A binder for this eukaryotic peptide-methionine (R)-S-oxide reductase faced a surface of mixed chemistry, where aromatic and aliphatic side chains lay among cysteines and charged groups. It had to cover the greasy patches without stranding a charge or an unpaired backbone group. The structures and binding outcomes described here all came from computation, not experiment.

The target sequence: MSSCGGASSKLDKDPKQITKEEWKKVLTPEQFHITQEAGTEPKGTGKLDNFFKPGNYNCICCGIELFLSDNKFDSGCGWPAFDESVGNDKNIIRLEDNSYGYLRTEVRCKNCNAHLGHVFDDGPKNTTGQRYCINSCAIGFFPAPPKQDK

The starting nanobody: QVQLVESGGGLVQAGGSLRLSCAASGNTYNSYFMGWYRQTPGSQRELVATIFQSPLIKAGNTNYVDSVKGRFTISGDNAKNTVYLQMSSLKPEDTAVYYCNLNPGFYGGEPENQYWGQGTQVTVSS

Predicted complex (target, then binder):
């Protein structure tokens, strides 16, 4: 009889161990489709697309910090765009994606493996040259206090 | 609609401890951020600590302003829609009105949608 360490399982649950059926119970259908089935939201429909208030953008599934508003720019492509991630992919993993006959680089949340979008090398040349093209419904906005610089 | 009620503020001597509580009622969001902000007269509200709340992730990600790291601990009980701020090693500069905040953090509604409590006074005397 294997008496498991039930006490250790009560401390924390690794977000990567959460099943798709569990995610489905707490995510909206659109959030689930995008983050758990690698979907893409329709162009220009996300509320964070044309949104530039100061703050952080966190994974909608696990709440880990992914992008800062300082790195958000208007790419004109109809999805939230960032030229850099927090800590140069501290919480992001990159994966090869050949699903449409073209090579793309998928980005996922490193903490919970949620699909976020893609990263391209056609971003602003005067900063990083990168464009993280991120589904609005895969991230949530967390406002930061106003900065005070002298 | 969401309503937030803070408790636990008061007068304490420097070096002392207080525990703030914030209970949210009417919350229908499955995942959200809760946190504590503070404000002194003549200043804007300052973020103190935040925690991600989820029915699936019991130890949600936390963030703290540098001035309270190591002294304050935010924790949550998502089943009760409640967060706590354990404040230790309190200093006179921690004197402020502390406000509870609930931020859905996702777009079911507007991105700036936030809910605030009425505030609770914390006074740290030397």
């Amino acid at each position: 009889m294997s008496s498991c360490g039930g006490a250790s399982s009560k401390l924390d649950k690794d977000p990567k161990q959460i099943t798709k059926e569990e995610w489905k119970k707490v995510l909206t259908p659109e959030q689930f489709h995008i983050t758990q089935e690698a979907g893409t939201e329709p162009k220009g429909t996300g509320k964070l697309d044309n949104f530039f208030k100061p703050g952080n953008y966190n994974c909608i599934c696990c709440g880990i910090e992914l992008f800062l508003s300082d790195n958000k720019f208007d790419s004109g492509c109809g999805w939230p765009a960032f030229d850099e991630s927090v800590g140069n992919d501290k919480n992001i993993i990159r994966l090869e994606d050949n699903s449409y006959g073209y090579l793309r680089t998928e980005v996922r949340c490193k903490n919970c493996n949620a699909h976020l979008g893609h990263v391209f090398d056609d971003g602003p040349k005067n900063t990083t040259g990168q464009r993280y093209c991120i589904n609005s419904c895969a991230i949530g906005f967390f406002p930061a206090p106003p900065k005070q610089d002298k | 609609q969401v309503q937030l009620v803070e408790s636990g503020g008061g007068l304490v001597q420097a070096g002392g401890s207080l525990r703030l509580s914030c209970a949210a009622s009417g919350n229908t969001y499955n995942s959200y951020f809760m946190g504590w902000y503070r404000q002194t007269p003549g200043s804007q509200r300052e973020l103190v600590a935040t925690i991600f709340q989820s029915p699936l992730i019991k130890a949600g990600n936390t963030n703290y302003v540098d001035s309270v790291k190591g002294r304050f601990t935010i924790s949550g009980d998502n089943a009760k829609n409640t967060v706590y701020l354990q404040m230790s090693s309190l200093k006179p500069e921690d004197t402020a009105v502390y406000y509870c905040n609930l931020n859905p953090g996702f777009y079911g509604g507007e991105p700036e949608n936030q809910y605030w409590g009425q505030g609770t006074q914390v006074t740290v005397s030397s």

Numbering runs sequentially along each chain, not by an antibody scheme. Each mutant was built on and compared with the template, the best design up to that point. Replaced residues are always the binder's, and the partners they touch are the target's.

The first mutant was N30F/F52Q/P55Y/F106Q. Asn30 in CDR1 and Pro55 in CDR2 had touched Val26, Phe52 in CDR2 had covered Cys61, Cys62 and Gly63, and Phe106 in CDR3 had met Ile60. The predicted loss was large, and no reliable pose emerged. Trading aromatic rings for amides may have cost nonpolar contact, but no single replacement could be blamed.

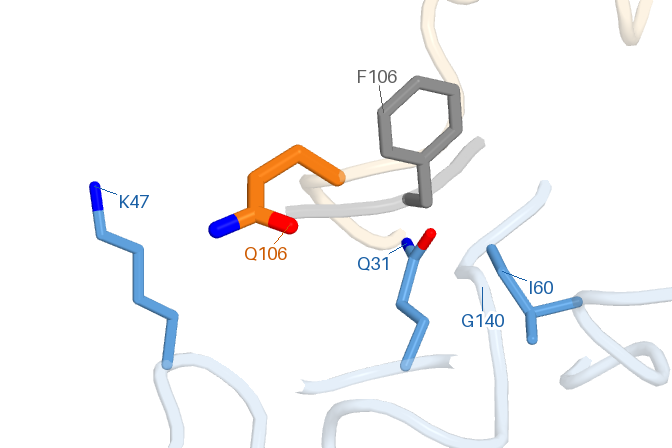
F106Q laid onto the earlier pose near target Lys47 and Ile60, with the old side chain gray, the new one orange and target residues blue. Here and below, any dashes link polar atoms that lie close in one sampled model; only those that persist from model to model count as bonds in the text.

N30I/F33Y changed CDR1, where Asn30 lay against Val26 and Phe33 against Asn58, Gly63 and Phe142. The prediction was essentially unchanged, and the template stayed. Both new residues kept the same partners, suggesting that the added hydroxyl fitted but offered little.

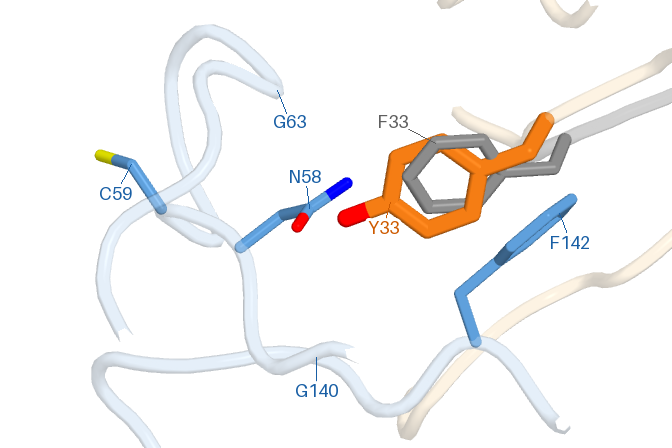
F33Y beside target Asn58, Gly63 and Phe142.

F52L/K58W replaced the ring over Cys61 to Gly63 and a CDR2 lysine that only grazed Lys10. This mutant came out far behind in the prediction, with no dependable pose. Leucine may have been a poor substitute for a flat ring, though the bulky tryptophan could also have interfered.

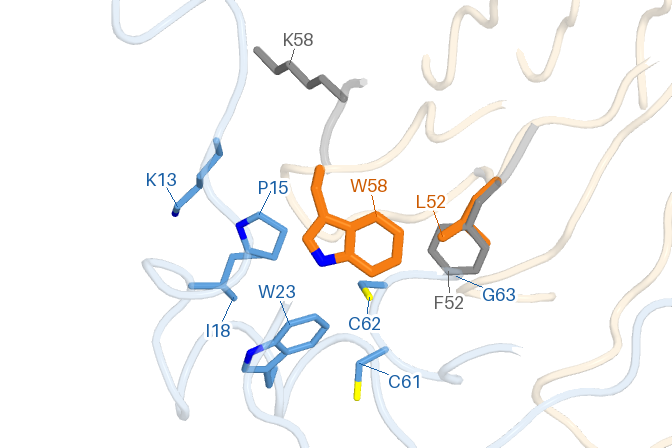
F52L/K58W laid onto the earlier pose near target Pro15, Ile18 and Cys61 to Gly63.

N103V/Y107H/P111V/Q114M reworked CDR3. Asn103 had touched Phe142, Tyr107 had touched Lys47, Pro111 had rested on Lys47, Leu48 and Phe51, and Gln114 on Pro143. The result was a poorer predicted binder. His107 hydrogen-bonded to Gln31, and Val103 and Met114 kept the old partners, but Val111 left the proline's patch, plausibly outweighing the new bond.

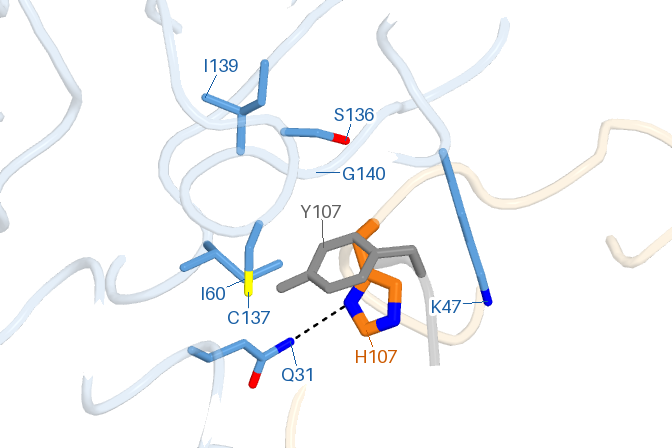
Y107H near target Gln31, Lys47 and Ile60.

In N103T/F106W, the outgoing CDR3 residues had contacted Phe142 and Ile60, respectively. The model found this mutant more likely to bind, and it became the template. Thr103 stayed on Phe142, while Trp106 only brushed Gln31 and Ile60. These contacts did not explain the gain or show which replacement supplied it.

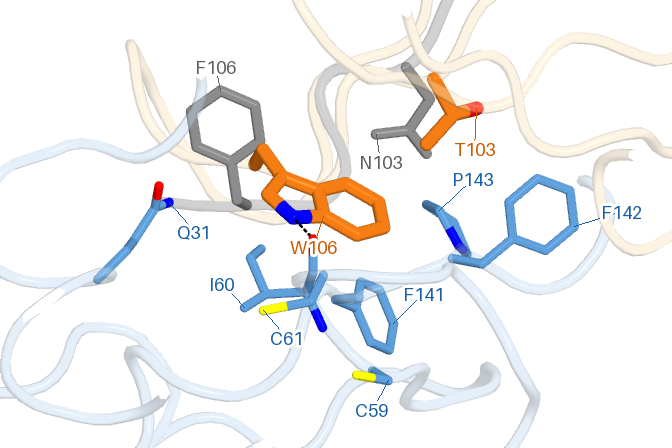
N103T/F106W near target Gln31, Ile60 and Phe142.

Q53M/G105L/Y107S/E112D followed. Gln53 in CDR2 had no lasting partner, Gly105 skimmed Ile60, Gly140 and Phe141, Tyr107 only brushed residues such as Lys47, and Glu112 formed a salt bridge with Lys53. A predicted gain made this the new template. Leu105 settled on Ile60 and Gly140, and Asp112 held the bridge while lying against Phe51 and Phe141. Met53 and Ser107 made no persistent contact. Added nonpolar surface and a snugger acid were both plausible contributors, though neither was tested alone.

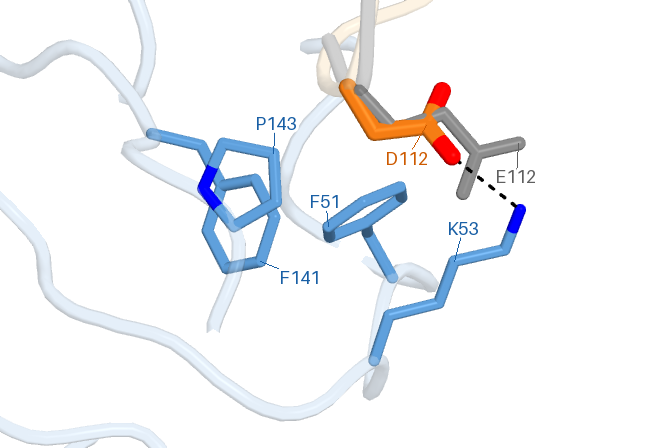
E112D with target Phe51, Lys53 and Phe141.

N30V/F52M/P104L/P111Y touched all three loops. Asn30 had hydrogen-bonded to the Val26 backbone, Phe52 covered Cys61 to Gly63, Pro104 grazed Phe141, and Pro111 sat on Leu48 and Phe51. The mutant was expected to be a much weaker binder. The pose moved, and although Val30 reached Trp23 and Leu27, Met52 kept only Gly63 and Tyr111 found no stable partner. The new contacts apparently could not make up for the lost ones.

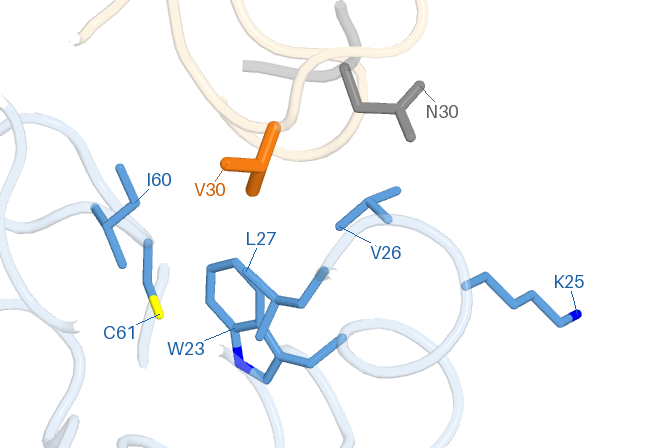
N30V near target Trp23, Val26 and Leu27.

F52D/P104W/G108N/G109Y replaced the same Phe52 and Pro104, along with CDR3 glycines at Lys47, where Gly108 made glancing contact and Gly109 a backbone hydrogen bond. By the model, binding became far less likely, and no pose could be trusted. A carboxylate on the cysteine patch could have been costly, as could side chains in a glycine-rich stretch.

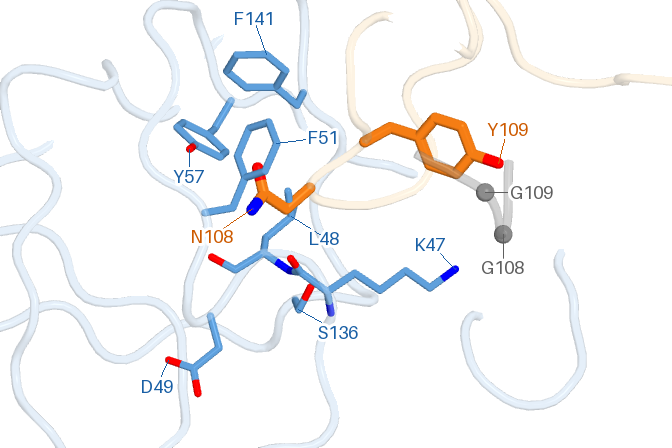
G108N/G109Y laid onto the earlier pose near target Lys47, Leu48 and Phe51.

A59V/D112P altered a CDR2 alanine that touched Asp12 and the aspartate paired with Lys53. It came out behind in the prediction. Neither new residue held a contact, although the binder's Trp106 gained a backbone hydrogen bond with Phe141. Losing the salt bridge was a likely cause, since proline carries no charge.

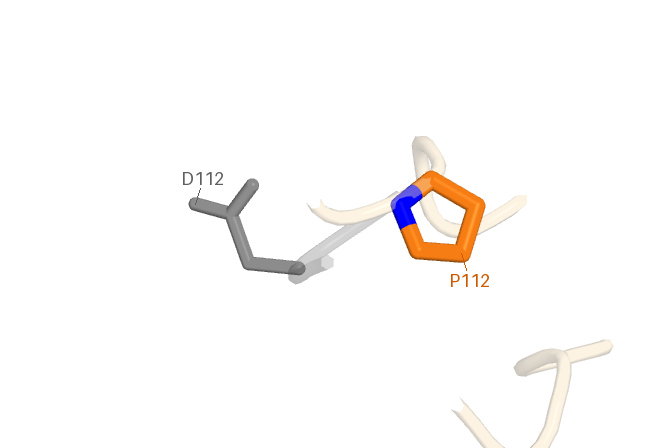
D112P, with the old binder laid onto the new pose and no target residue near enough to draw.

I57V removed one carbon from a CDR2 side chain nestled among Pro15, Ile18 and Cys62. A weaker binder was predicted. Val57 touched Pro15 and Trp23 in a shifted pose, and the distant bridge to target Lys53 disappeared. The full isoleucine seemed to help seat the whole nanobody.

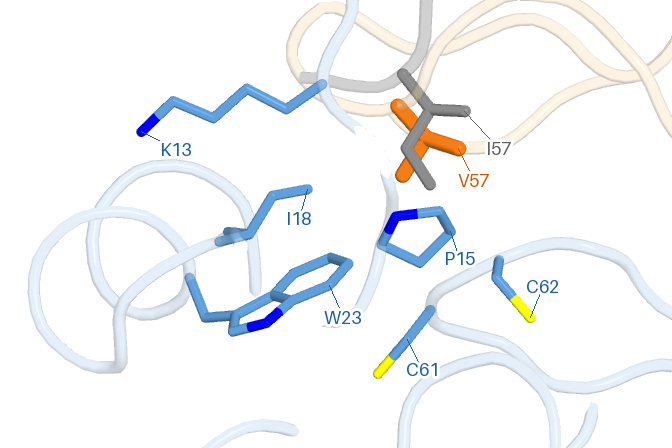
I57V among target Pro15, Ile18, Trp23 and Cys62.

F52H changed only the ring lying over Cys61, Cys62 and Gly63. The predicted loss was severe. His52 remained on Cys62 and Gly63, and even hydrogen-bonded to the Cys62 backbone. The patch probably favored a broad nonpolar face, which would also fit the mutants carrying glutamine, leucine, methionine or aspartate here.

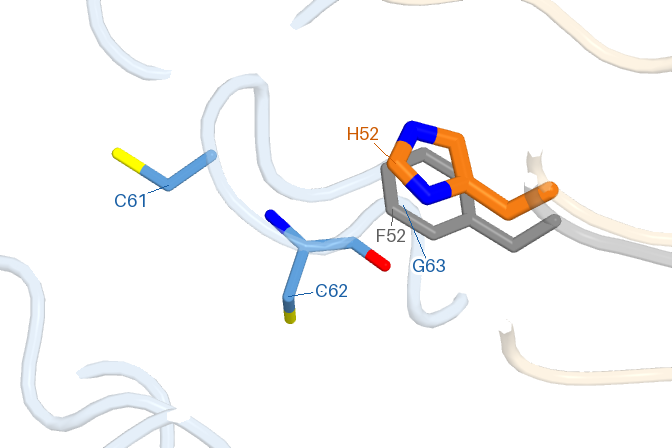
F52H over target Cys61, Cys62 and Gly63.

S31E/P55S replaced a CDR1 serine that skimmed Ile60 and the proline against Val26. It was far less likely to bind, by the model, and had no credible pose. Charge near a hydrophobic patch or a loosened CDR2 might have been responsible.

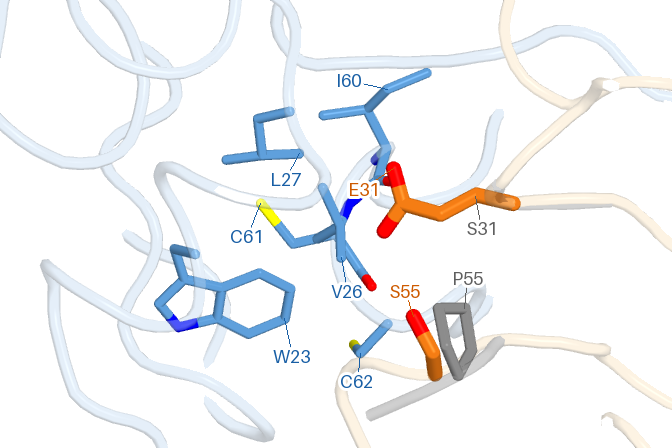
S31E/P55S laid onto the earlier pose near target Val26 and Ile60.

In F33L/G109L/D112N/Q114R, the original residues had supplied the ring on Asn58, Gly63 and Phe142, the backbone bond to Lys47, the bridge to Lys53 and the contact with Pro143. The mutant fell far behind in the prediction. Arg114 hydrogen-bonded to the Pro143 backbone, but Leu33 kept only Phe142, Leu109 lost its hold and Asn112 hardly reached Lys53. Several losses probably added up.

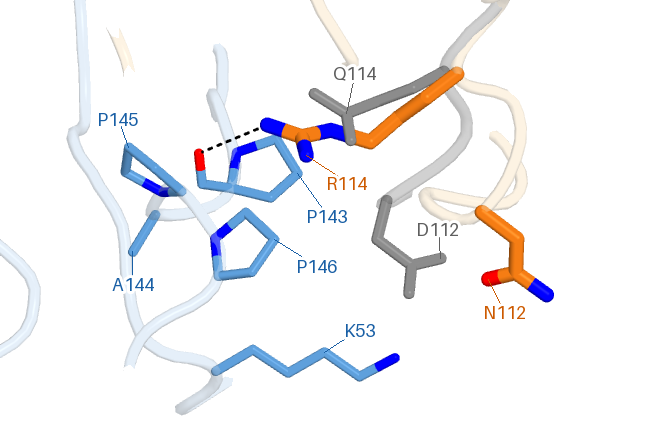
D112N/Q114R near target Lys53 and Pro143, with the old binder laid onto the new pose.

I57S/G109I changed the isoleucine among Pro15, Ile18 and Cys62 and the glycine bonded to Lys47. This was a much poorer predicted binder. Neither newcomer stayed in contact. Serine was presumably too small and polar for the hollow, and a branched residue may have distorted the CDR3 backbone.

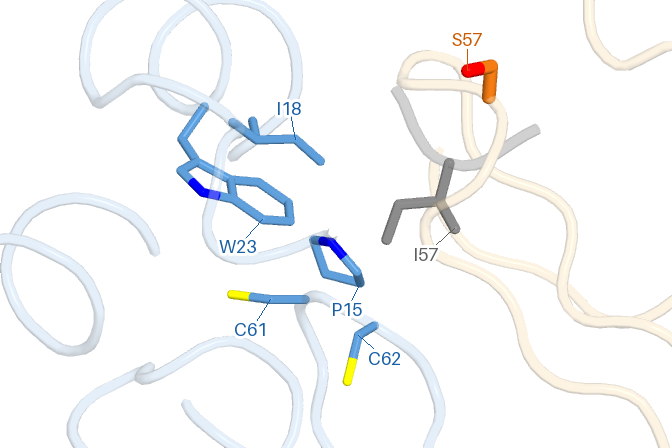
I57S near target Pro15, Ile18 and Cys62.

F33K/T50S/L56Q/G108R replaced Phe33 and Thr50, both on Phe142, Leu56, which lay against Ile18, Glu22, Trp23 and Val26, and Gly108 beside Lys47. A large predicted loss followed, without a convincing pose. Making several nonpolar contacts more polar, and putting arginine near a lysine, could each have hurt.

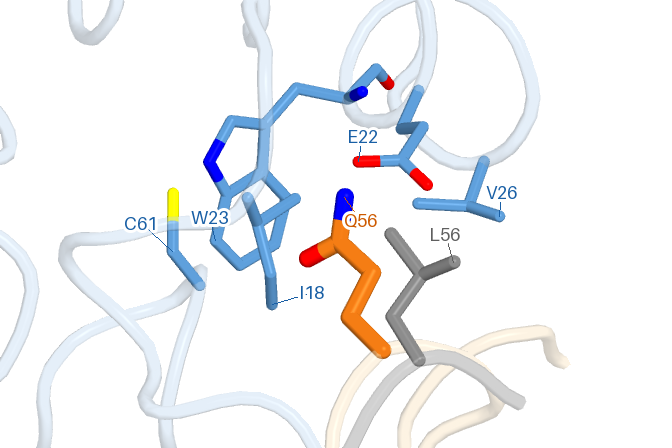
L56Q laid onto the earlier pose among target Ile18, Glu22, Trp23 and Val26.

Q114L changed the CDR3 glutamine resting on Pro143. Binding was expected to be much weaker. Leu114 still touched Pro143, but the binder's Pro111 left Leu48 and its Asp112 lost Lys53 and Phe141. The glutamine may have supported the loop's shape, since the local contact explained little.

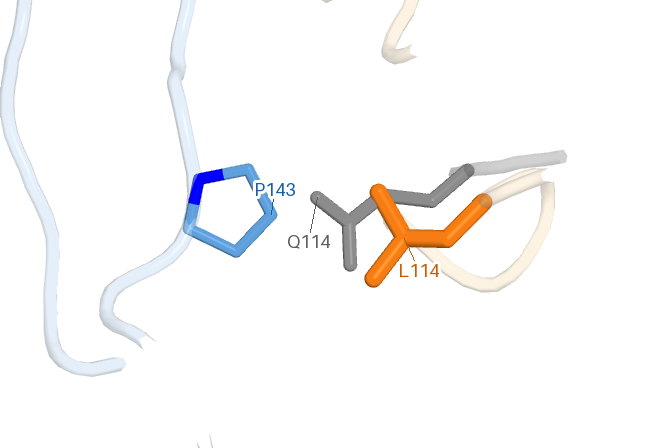
Q114L against target Pro143.

D112N swapped acid for amide at the residue that bridged to Lys53 and touched Phe51 and Phe141. The model rated it less likely to bind. Asn112 merely grazed Lys53. With size nearly unchanged, the missing charge was the likeliest cause.

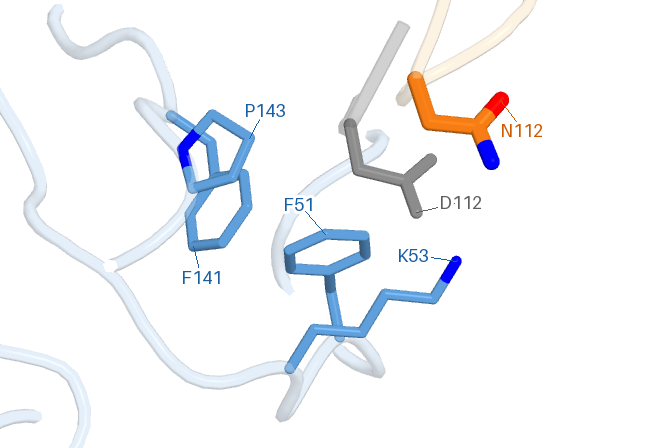
D112N near target Phe51, Lys53 and Phe141.

A59R replaced the small CDR2 residue next to Asp12. It was expected to be a stronger binder and became the template. Arg59 kept the contact and added a salt bridge to Asp12, and the binder's Trp106 reached Thr28, while its Phe52 slipped off Cys61 and Leu105 off Gly140. The long, positive side chain probably supplied a pairing that neither alanine nor valine could.

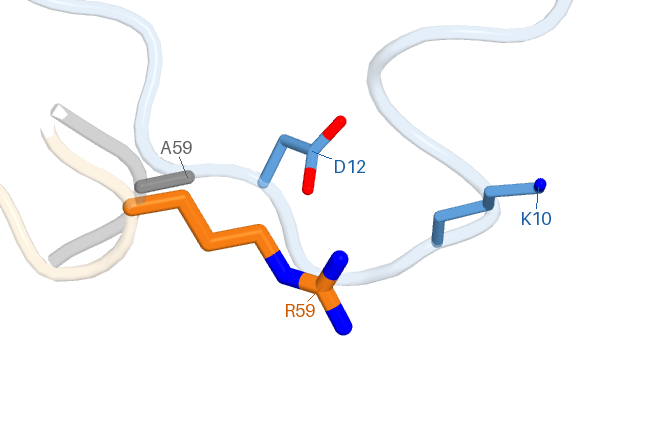
A59R near target Lys10 and Asp12.

That mutant was the best overall, carrying Q53M/A59R/N103T/G105L/F106W/Y107S/E112D. It came out far ahead of the starting nanobody in the prediction, with a confidently modelled interface.

Its sequence: QVQLVESGGGLVQAGGSLRLSCAASGNTYNSYFMGWYRQTPGSQRELVATIFMSPLIKRGNTNYVDSVKGRFTISGDNAKNTVYLQMSSLKPEDTAVYYCNLTPLWSGGEPDNQYWGQGTQVTVSS

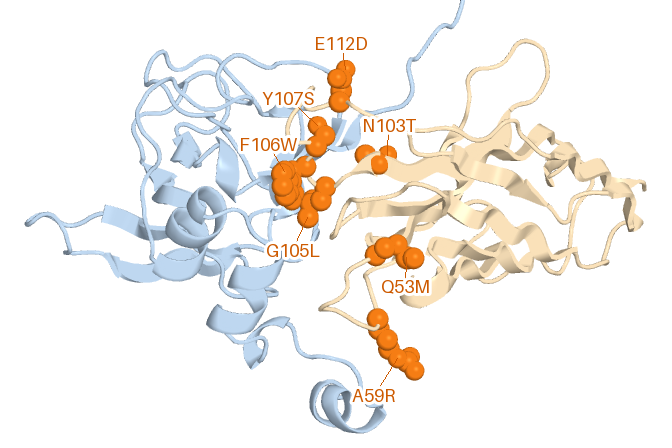
The final complex, with the target pale blue, the binder pale orange and side chains that differ from the start as orange spheres.

The predictions favored a nonpolar center flanked by matched charges. In CDR2, that meant phenylalanine at 52 over target Cys62 and Gly63, and a full-sized isoleucine at 57 against Pro15 and Ile18. Leu56 on the target's Trp23 and Val26, and an aromatic ring at 33 on its Phe142, also carried the interface, though neither was tested alone. At the edges, the model preferred arginine at 59 for target Asp12 and an acid at 112 for target Lys53.

In CDR3, it favored keeping Gln114 on target Pro143. With less direct evidence, it also favored Thr103 on Phe142, Leu105 and Trp106 around Ile60, glycines at 108 and 109 for backbone bonds to Lys47, and Pro111 on Leu48 and Phe51. The changes to avoid, by these predictions, were polar or nonaromatic residues at 52, a smaller residue at 57, a neutral one at 112 and leucine at 114. A new hydrogen bond was no assurance of a predicted gain when it came at the expense of a well-fitted nonpolar contact.